# Substitutions in a minibinder against a Flavobacterium two-component regulator

The target is a two-component regulator with a propeller domain from Flavobacterium, possibly just one domain of it.

Target sequence: MKPFFSISFLLLVQILFGQNPYFNKIDKSQGLLTNSVYDIFQDKNDFMWFATEKGLCRFNGYSFRYFSLEGMTLKAGSCIQQDTFGRIWYENFDGYLYYVENNQLKKLNQNKSVGYFKFGFIKDQLYIINNNTVDVYDVKNLHLKKE

Starting minibinder: DPVTIVYLGNDRYLLMIKKNQKDGSYTVDDDKPTIDIEVDPEKGTTTLTLEGFKDVELINLKYADKVTIETKDNVTTVTIPDDVSMPAFVLTKN

Co-folded model of the target and the binder:
Amino acid sequence: MKPFFSISFLLLVQILFGQNPYFNKIDKSQGLLTNSVYDIFQDKNDFMWFATEKGLCRFNGYSFRYFSLEGMTLKAGSCIQQDTFGRIWYENFDGYLYYVENNQLKKLNQNKSVGYFKFGFIKDQLYIINNNTVDVYDVKNLHLKKE
Amino acid sequence: DPVTIVYLGNDRYLLMIKKNQKDGSYTVDDDKPTIDIEVDPEKGTTTLTLEGFKDVELINLKYADKVTIETKDNVTTVTIPDDVSMPAFVLTKN
């Protein structure tokens, strides 16, 4: 792949956003910085969350903020969910599960999940389903339950 | 500033509707997908007429019982009562 094609794609995106002066009443995006958005979620406070090629982004109606963590293997991800304590969760495409707590991105699992996995919340439990296993965490303290 | 449109890539757009809307018409790009907004203060509703979109999806399903979405002949009509605070939609362009 040539950098030339990547630059052309970015220029096309810039042209699209700048081509329509009739959007004087439309708040143009200043902060997504990418056209690769894999999931969108509206949280309990009506903030918008985007899982993008550049990572997890929050939009509060005025500004965009990306969340990152030192040592992330891949910023791109999807599957945004919110738990009962208000944390925002997403999985990266490399098999790790992350969450935002106190405006800081944190990682749940130290070892990447094997194969395709899914996660979900039922009541006060977080379920992580891999090919051959189901791990259950207590949502309040994020401790793995036995089995 | 009561309407926010964010391009999501792959011919998709986020549309966010805030309170205190005014009548208006917006073109998403030069290919003529249009968004017309009509406020009816007597009924307490805001109606969106969306032309040139093949799909319109309400993001927060907690509003699903209040927000009406109807598509006929490539035109989607969305009706939003005033007690829905910040509805958001994913629009997919034809």
């Amino acid at each position: 792949m040539k950098p030339f094609f990547s630059i052309s794609f970015l220029l096309l995106v810039q042209i699209l956003f700048g081509q329509n002066p009739y959007f004087n009443k439309i708040d143009k995006s200043q902060g997504l910085l990418t056209n690769s958005v894999y999931d969108i979620f509206q949280d309990k406070n009506d903030f918008m969350w985007f899982a993008t090629e550049k990572g997890l982004c929050r939009f509060n109606g005025y500004s965009f903020r990306y969340f990152s963590l030192e040592g992330m293997t891949l910023k791109a991800g999807s599957c945004i969910q919110q738990d009962t304590f208000g944390r925002i969760w997403y999985e990266n495409f490399d098999g790790y599960l992350y969450y935002v707590e106190n405006n800081q991105l944190k990682k749940l699992n130290q070892n990447k999940s094997v194969g395709y996995f899914k996660f979900g919340f039922i009541k006060d439990q977080l379920y992580i389903i891999n090919n051959n296993t189901v791990d259950v965490y207590d949502v309040k303290n994020l401790h793995l339950k036995k089995e | 500033d009561p309407v926010t449109i964010v391009y999501l890539g792959n011919d998709r757009y986020l549309l966010m509707i805030k309170k205190n809307q005014k009548d208006g018409s917006y073109t998403v790009d030069d290919d003529k997908p249009t968004i017309d907004i009509e406020v009816d203060p007597e009924k307490g509703t805001t109606t969106l007429t969306l032309e040139g979109f093949k799909d319109v999806e309400l993001i927060n399903l907690k509003y699903a019982d209040k927000v009406t979405i109807e598509t006929k002949d490539n035109v989607t009509t969305v009706t939003i009562p005033d007690d829905v605070s910040m509805p958001a939609f994913v629009l997919t362009k034809n």

All structures and outcomes here are computed predictions, untested by experiment.

## Round 1: T4S+M86G

Both substitutions fall in binder loops. T4 rests against target F59, while M86 touches target D46 and hydrogen-bonds through its backbone to target Q42.

The pair is predicted to bind worse. S4 still meets target F59 and adds a hydrogen bond to the target G61 backbone. G86 keeps only its backbone bond, and binder R12 loses its bond to the target V37 backbone. These losses may outweigh the gains. The start remains the running best.

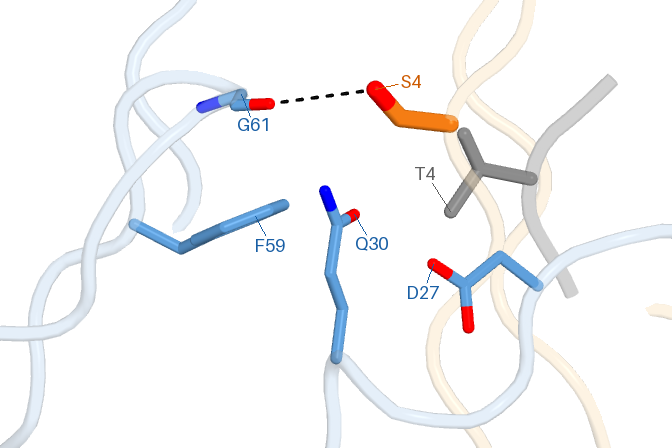
T4S near target F59 and G61, with the old side chain gray, the new one orange and target residues blue. Here and below, any dashes link polar atoms that lie close in one sampled model; only those that persist from model to model count as bonds in the text.

## Round 2: V3Q+M86G

Binder loop residue V3 has no consistent target contact, and M86 sits against target Q42 and D46.

This variant is predicted to bind better and becomes the running best. In a shifted pose, Q3 lies against target F59 and pairs its backbone with target G61. Binder P2 reaches target Y62, and binder Y7 forms a backbone bond with target L32. G86 retains the bond to target Q42, which needs no side chain. The longer residue at position 3 plausibly helps seat the N-terminus, though its effect is not isolated.

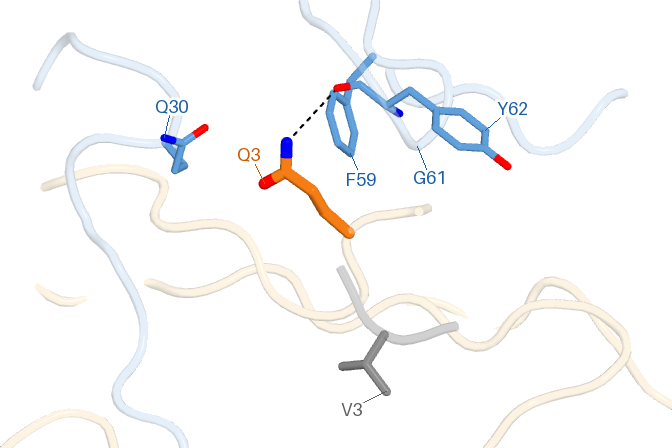
V3Q near target F59, G61 and Y62, with the old binder overlaid on the new pose.

## Round 3: Q3K+R12L+T34K+K62D

Binder Q3 holds target F59 and G61. On the binder's strands, R12 grazes target N35 and V37, and T34 touches target F23. Helix residue K62 forms a salt bridge with target D46.

The set is predicted to be strongly deleterious. The binder moves, K3 switches to target F23 and N24, and the other substituted residues make no lasting contact. K62D is a reasonable suspect, since it replaces an aspartate's positive partner with another negative charge.

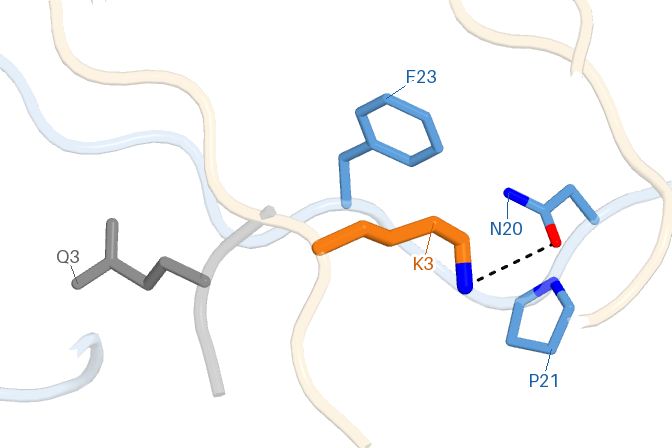
Q3K near target N20, P21 and F23, with the old binder overlaid on the new pose.

## Round 4: V6Y+N10T+R12F+A88Q

V6, in the binder's first strand, nestles against target G31, F59 and F64. Loop residue N10 hydrogen-bonds to the target N35 backbone. R12 only brushes target N35 and V37, as A88 does target Q42 and M48.

The variant is predicted to bind far worse and cannot be placed reliably on the target. Tyrosine may be too bulky for valine's space, and threonine too short to replace asparagine's hydrogen bond.

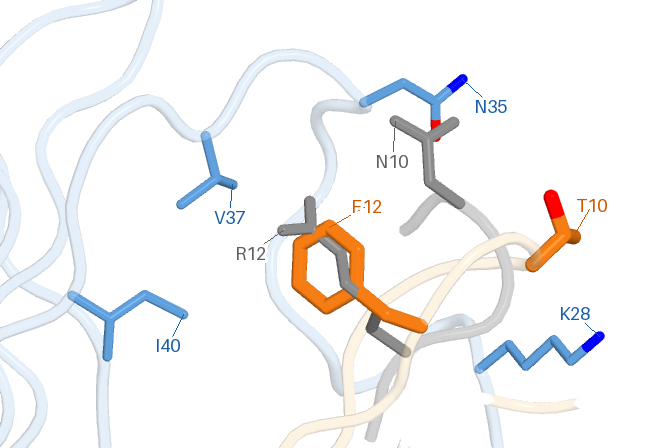
R12F and N10T near target N35 and V37, with the variant overlaid on the earlier pose.

## Round 5: Q3R+Y7L+Y26F+P33G

Binder Q3 contacts target F59 and G61. Y7 lies along target K28 and pairs with the target L32 backbone, while Y26, in the third strand, covers target N24 and I26. Loop residue P33 has no regular partner.

Together they are predicted to be strongly deleterious, leaving no trustworthy pose. Losing the flat ring at position 7, or loosening a loop with glycine, could contribute.

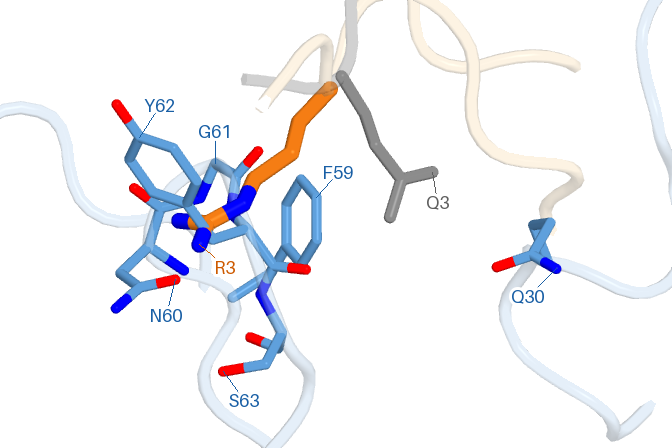
Q3R near target F59, G61 and Y62, with the variant overlaid on the earlier pose.

## Round 6: K18R+Y26I+D30L+I35V

In the binder's loops, K18 has no stable contact and D30 forms a salt bridge with target K25. On its strands, Y26 covers target N24 and I26, and I35 skims target I26.

This design is predicted to bind much worse. Binder I26 meets target F23 instead, L30 cannot make the salt bridge, and the displaced binder loses its N-terminal hold on target F59, G61 and Y62. Removing a ring and a charge from one side of the interface may unseat the rest.

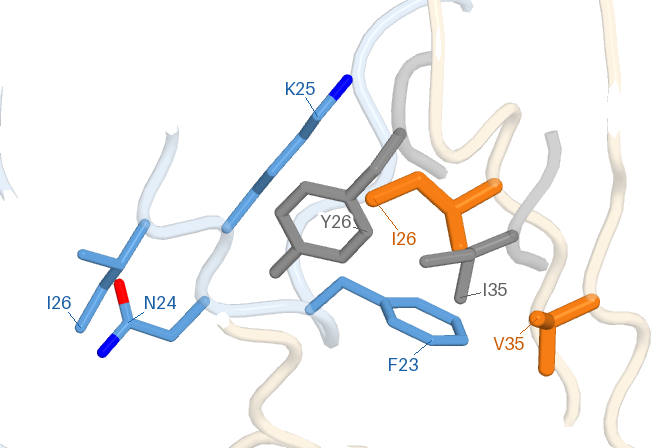
Y26I and I35V beside target F23, N24, K25 and I26.

## Round 7: P2I+Q3K+I5L+Y26F

Binder P2 touches target Y62, and Q3 touches target F59 and G61. I5 and Y26 both meet target I26, with Y26 also reaching target N24.

The combination is predicted to be deleterious. The N-terminal replacements keep their partners, but F26 retains only target N24. Contacts with target F23 and Q42 also disappear elsewhere, as does binder K62's salt bridge. Small changes in shape may be disturbing the fit farther away.

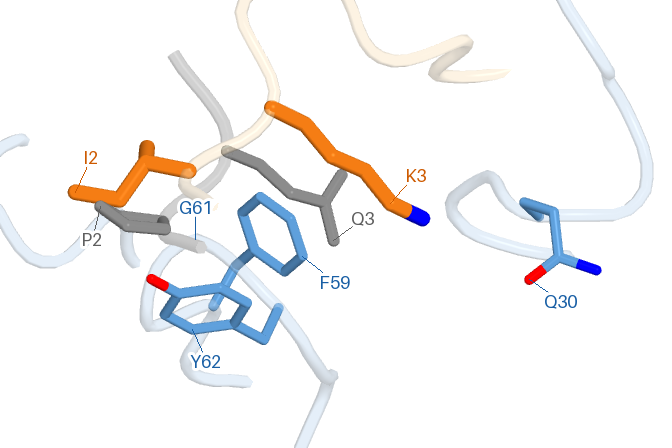
Q3K and P2I beside target F59, G61 and Y62.

## Round 8: T4S+N60D

In the running best, loop residue T4 has no persistent contact, while binder N60 leans on target Q42.

The pair is predicted to bind far worse, with no dependable placement. The old contacts do not explain so large a drop. T4S also features in round 1's loss, so threonine's branched side chain might support the local backbone shape.

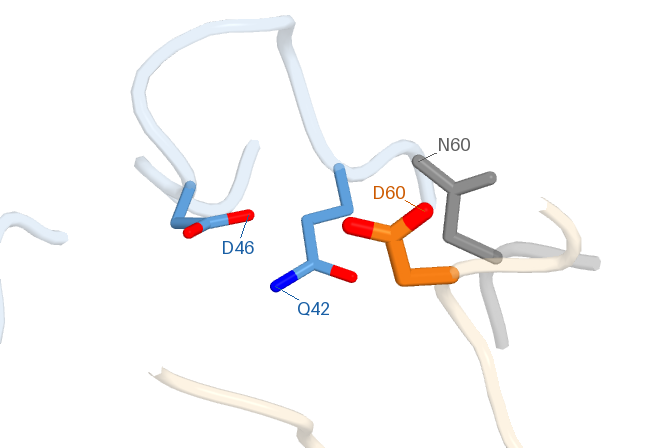
N60D near target Q42 and D46, with the variant overlaid on the earlier pose.

## Round 9: K18R+Y26F+I59L+G86F

Binder K18 lacks a steady partner, and Y26 covers target N24 and I26. Loop residue I59 fits against target I40 and M48, and G86 bonds to target Q42.

These substitutions are predicted to be strongly deleterious. F86 adds contact with target D46, but L59 loses target M48 and F26 moves to target F23 and K25. Binder Q3 leaves target F59 and G61 as the pose changes. Every Y26 replacement so far accompanies a loss, suggesting that both ring and hydroxyl matter, though none is tested alone.

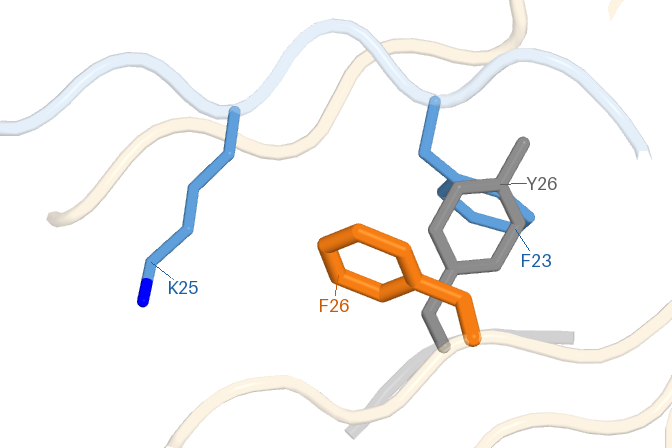
Y26F near target F23 and K25, with the old binder overlaid on the new pose.

## Round 10: N60D+E70V

Binder N60 touches target Q42, whereas strand residue E70 makes no sustained contact.

The variant is predicted to bind worse. D60 still touches target Q42 and V70 gains nothing, yet the binder shifts, taking Q3 over to target Y22, F23 and N24. The local contacts offer no reason for that move.

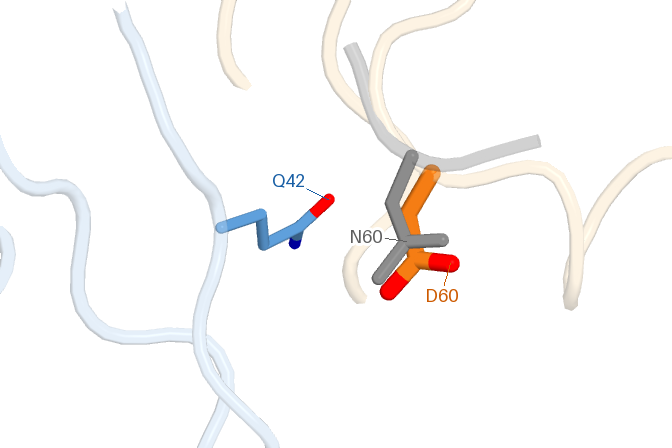
N60D beside target Q42.

## Round 11: T34R+E57K+N60D+P81K

T34, in the binder's fourth strand, contacts target F23, and binder N60 contacts target Q42. Neither strand residue E57 nor loop residue P81 engages the target consistently.

The set is predicted to be beneficial, and all four substitutions enter the running best. R34 and D60 keep the same partners, while the lysines acquire none. Binder M16 and T27 lose contact with target F59 and K25, respectively, so the contacts do not account for the gain. Added positive charge or an effect on the binder's own fold might.

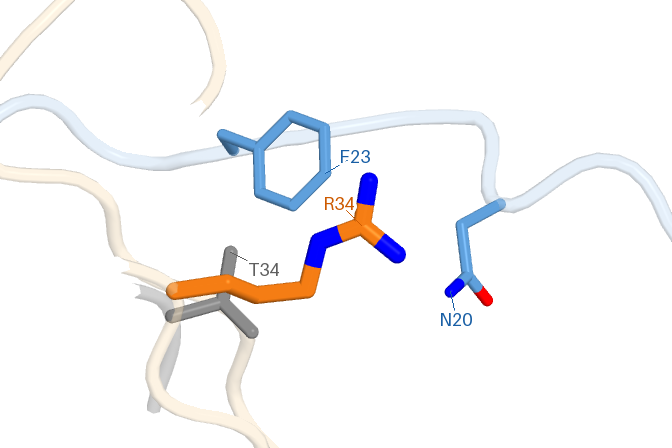
T34R beside target N20 and F23.

## Round 12: Q3R+Y7L+L8V+R34D

Binder Q3 holds target F59 and G61, and R34 touches target F23. In the first strand, Y7 meets target K28 and L32, and L8 tucks against target L32 and F50.

This variant is predicted to bind much worse and has no reliable pose. It shares Q3R+Y7L with round 5, which casts suspicion on that pair. Shrinking adjacent strand residues may also remove needed hydrophobic surface.

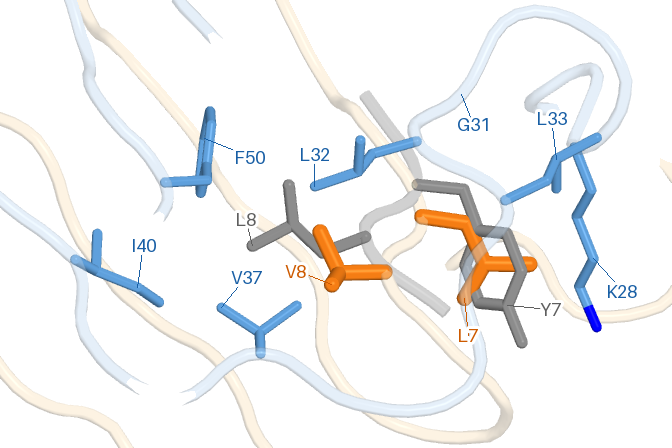
L8V and Y7L near target K28, L32 and F50, with the variant overlaid on the earlier pose.

## Round 13: N10L+R12M+Y26R+I59Q

Binder N10 bonds to the target N35 backbone, and R12 grazes target V37. Y26 covers target N24 and I26, while I59 meets target I40 and M48.

The changes are predicted to be strongly deleterious, and the binder's position becomes uncertain. A chemical mismatch seems likely: leucine's side chain cannot hydrogen-bond, while arginine and glutamine bring polar groups to largely hydrophobic partners.

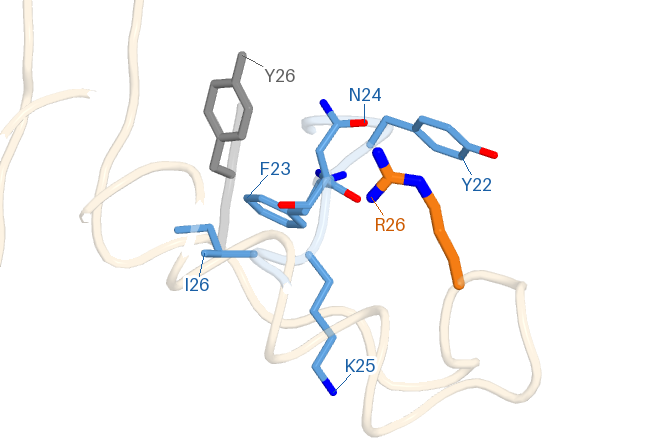
Y26R near target N24 and I26, with the variant overlaid on the earlier pose.

## Round 14: L8V+D30E

Binder L8 sits against target L32 and F50. In the current running best, D30 only brushes target K25.

The pair is predicted to bind worse. V8 keeps target F50 but trades target L32 for V37 and I40, and E30 has no stable contact. The binder's N-terminus swings toward target Y22 and F23. Valine may be too short to bridge leucine's partners, encouraging the shift.

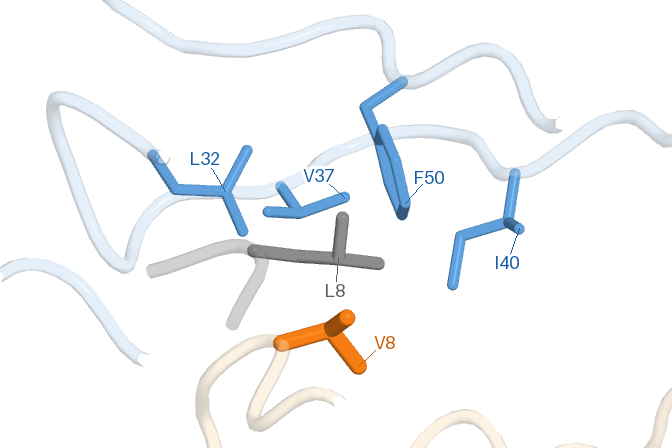
L8V among target L32, V37, I40 and F50.

## Round 15: Q3K+R34S+D36T+D60N

Binder Q3 contacts target F59 and G61, R34 contacts target F23, and D60 contacts target Q42. Strand residue D36 has no regular partner.

The set is predicted to be neutral, so the running best stands. K3 and binder N60 preserve the old contacts, S34 loses target F23, and binder T27 regains target K25. Lysine's long chain apparently can stand in for glutamine, and neither R34 nor D60 looks essential.

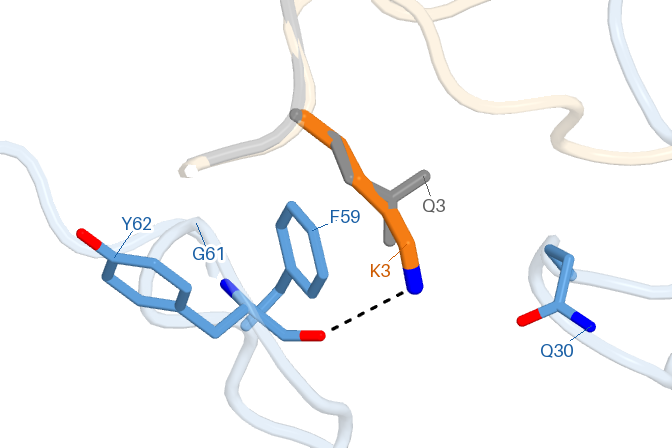
Q3K beside target F59, G61 and Y62.

## Round 16: L14H+R34M

L14, in the binder's second strand, lies against target M48 and F59, while R34 touches target F23.

This design is predicted to bind far worse, with no credible placement. Since position 34 accepts serine in round 15, L14H is the likelier cause. Burying a polar imidazole against methionine and phenylalanine would leave its nitrogens without good hydrogen-bond partners.

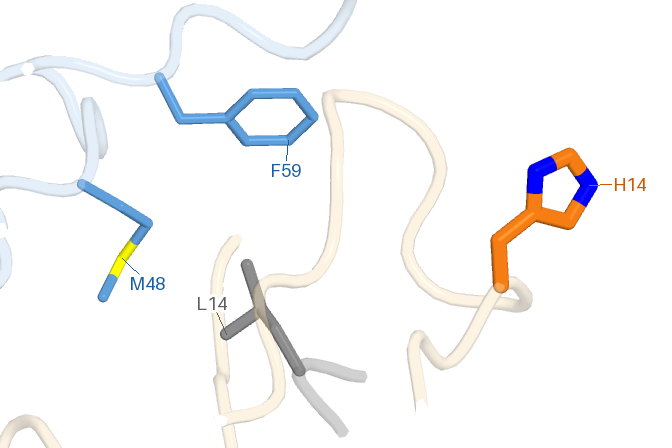
L14H near target M48 and F59, with the variant overlaid on the earlier pose.

## Round 17: D1Y+I59M

Binder D1 skims target Y62, and I59 fits against target I40 and M48.

The pair is predicted to be deleterious. Y1 makes no closer contact, and M59 keeps target I40 but loses target M48. Binder D60 also ends up near the like-charged target D46. Isoleucine's compact, branched shape probably suits this spot better than flexible methionine.

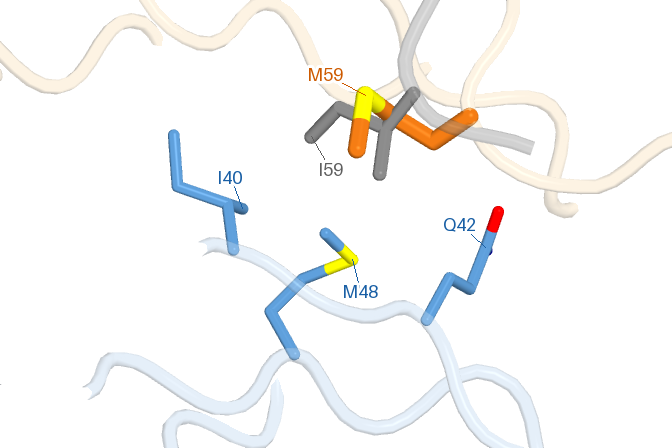
I59M beside target I40, Q42 and M48.

## The best design and what the target wants

The overall best comes from round 11. It carries V3Q+T34R+E57K+N60D+P81K+M86G, has a confidently modelled interface, and is predicted to bind far better than the start.

Final sequence: DPQTIVYLGNDRYLLMIKKNQKDGSYTVDDDKPRIDIEVDPEKGTTTLTLEGFKDVKLIDLKYADKVTIETKDNVTTVTIKDDVSGPAFVLTKN

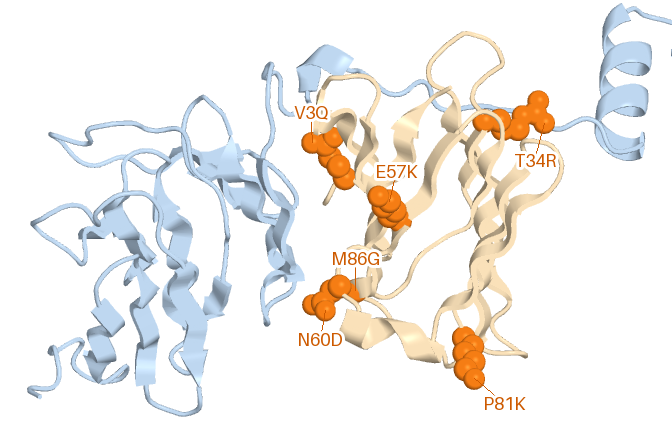
The final complex, with the target pale blue, the binder pale orange and side chains that differ from the start as orange spheres.

The predictions favor a closely fitted hydrophobic center: binder V6 on target F59 and F64, L8 on target L32 and F50, L14 on target M48 and F59, and I59 on target I40 and M48. Backbone hydrogen bonds surround it, from binder Q3 to target G61, Y7 to target L32, S25 and T27 to the target N24–I26 stretch, and G86 to target Q42.

On the binder, they also favor glutamine or possibly lysine at position 3, tyrosines at 7 and 26, a hydrogen-bonding asparagine at 10, and K62 and Y63 facing target D46. Positions 34 and 60 appear more forgiving, depending on the other substitutions.

The predictions disfavor polar or reshaped side chains in the hydrophobic center, replacement of Y7 or Y26, serine at 4, and a negative charge at 62. Because every round combines substitutions, these preferences remain inferences.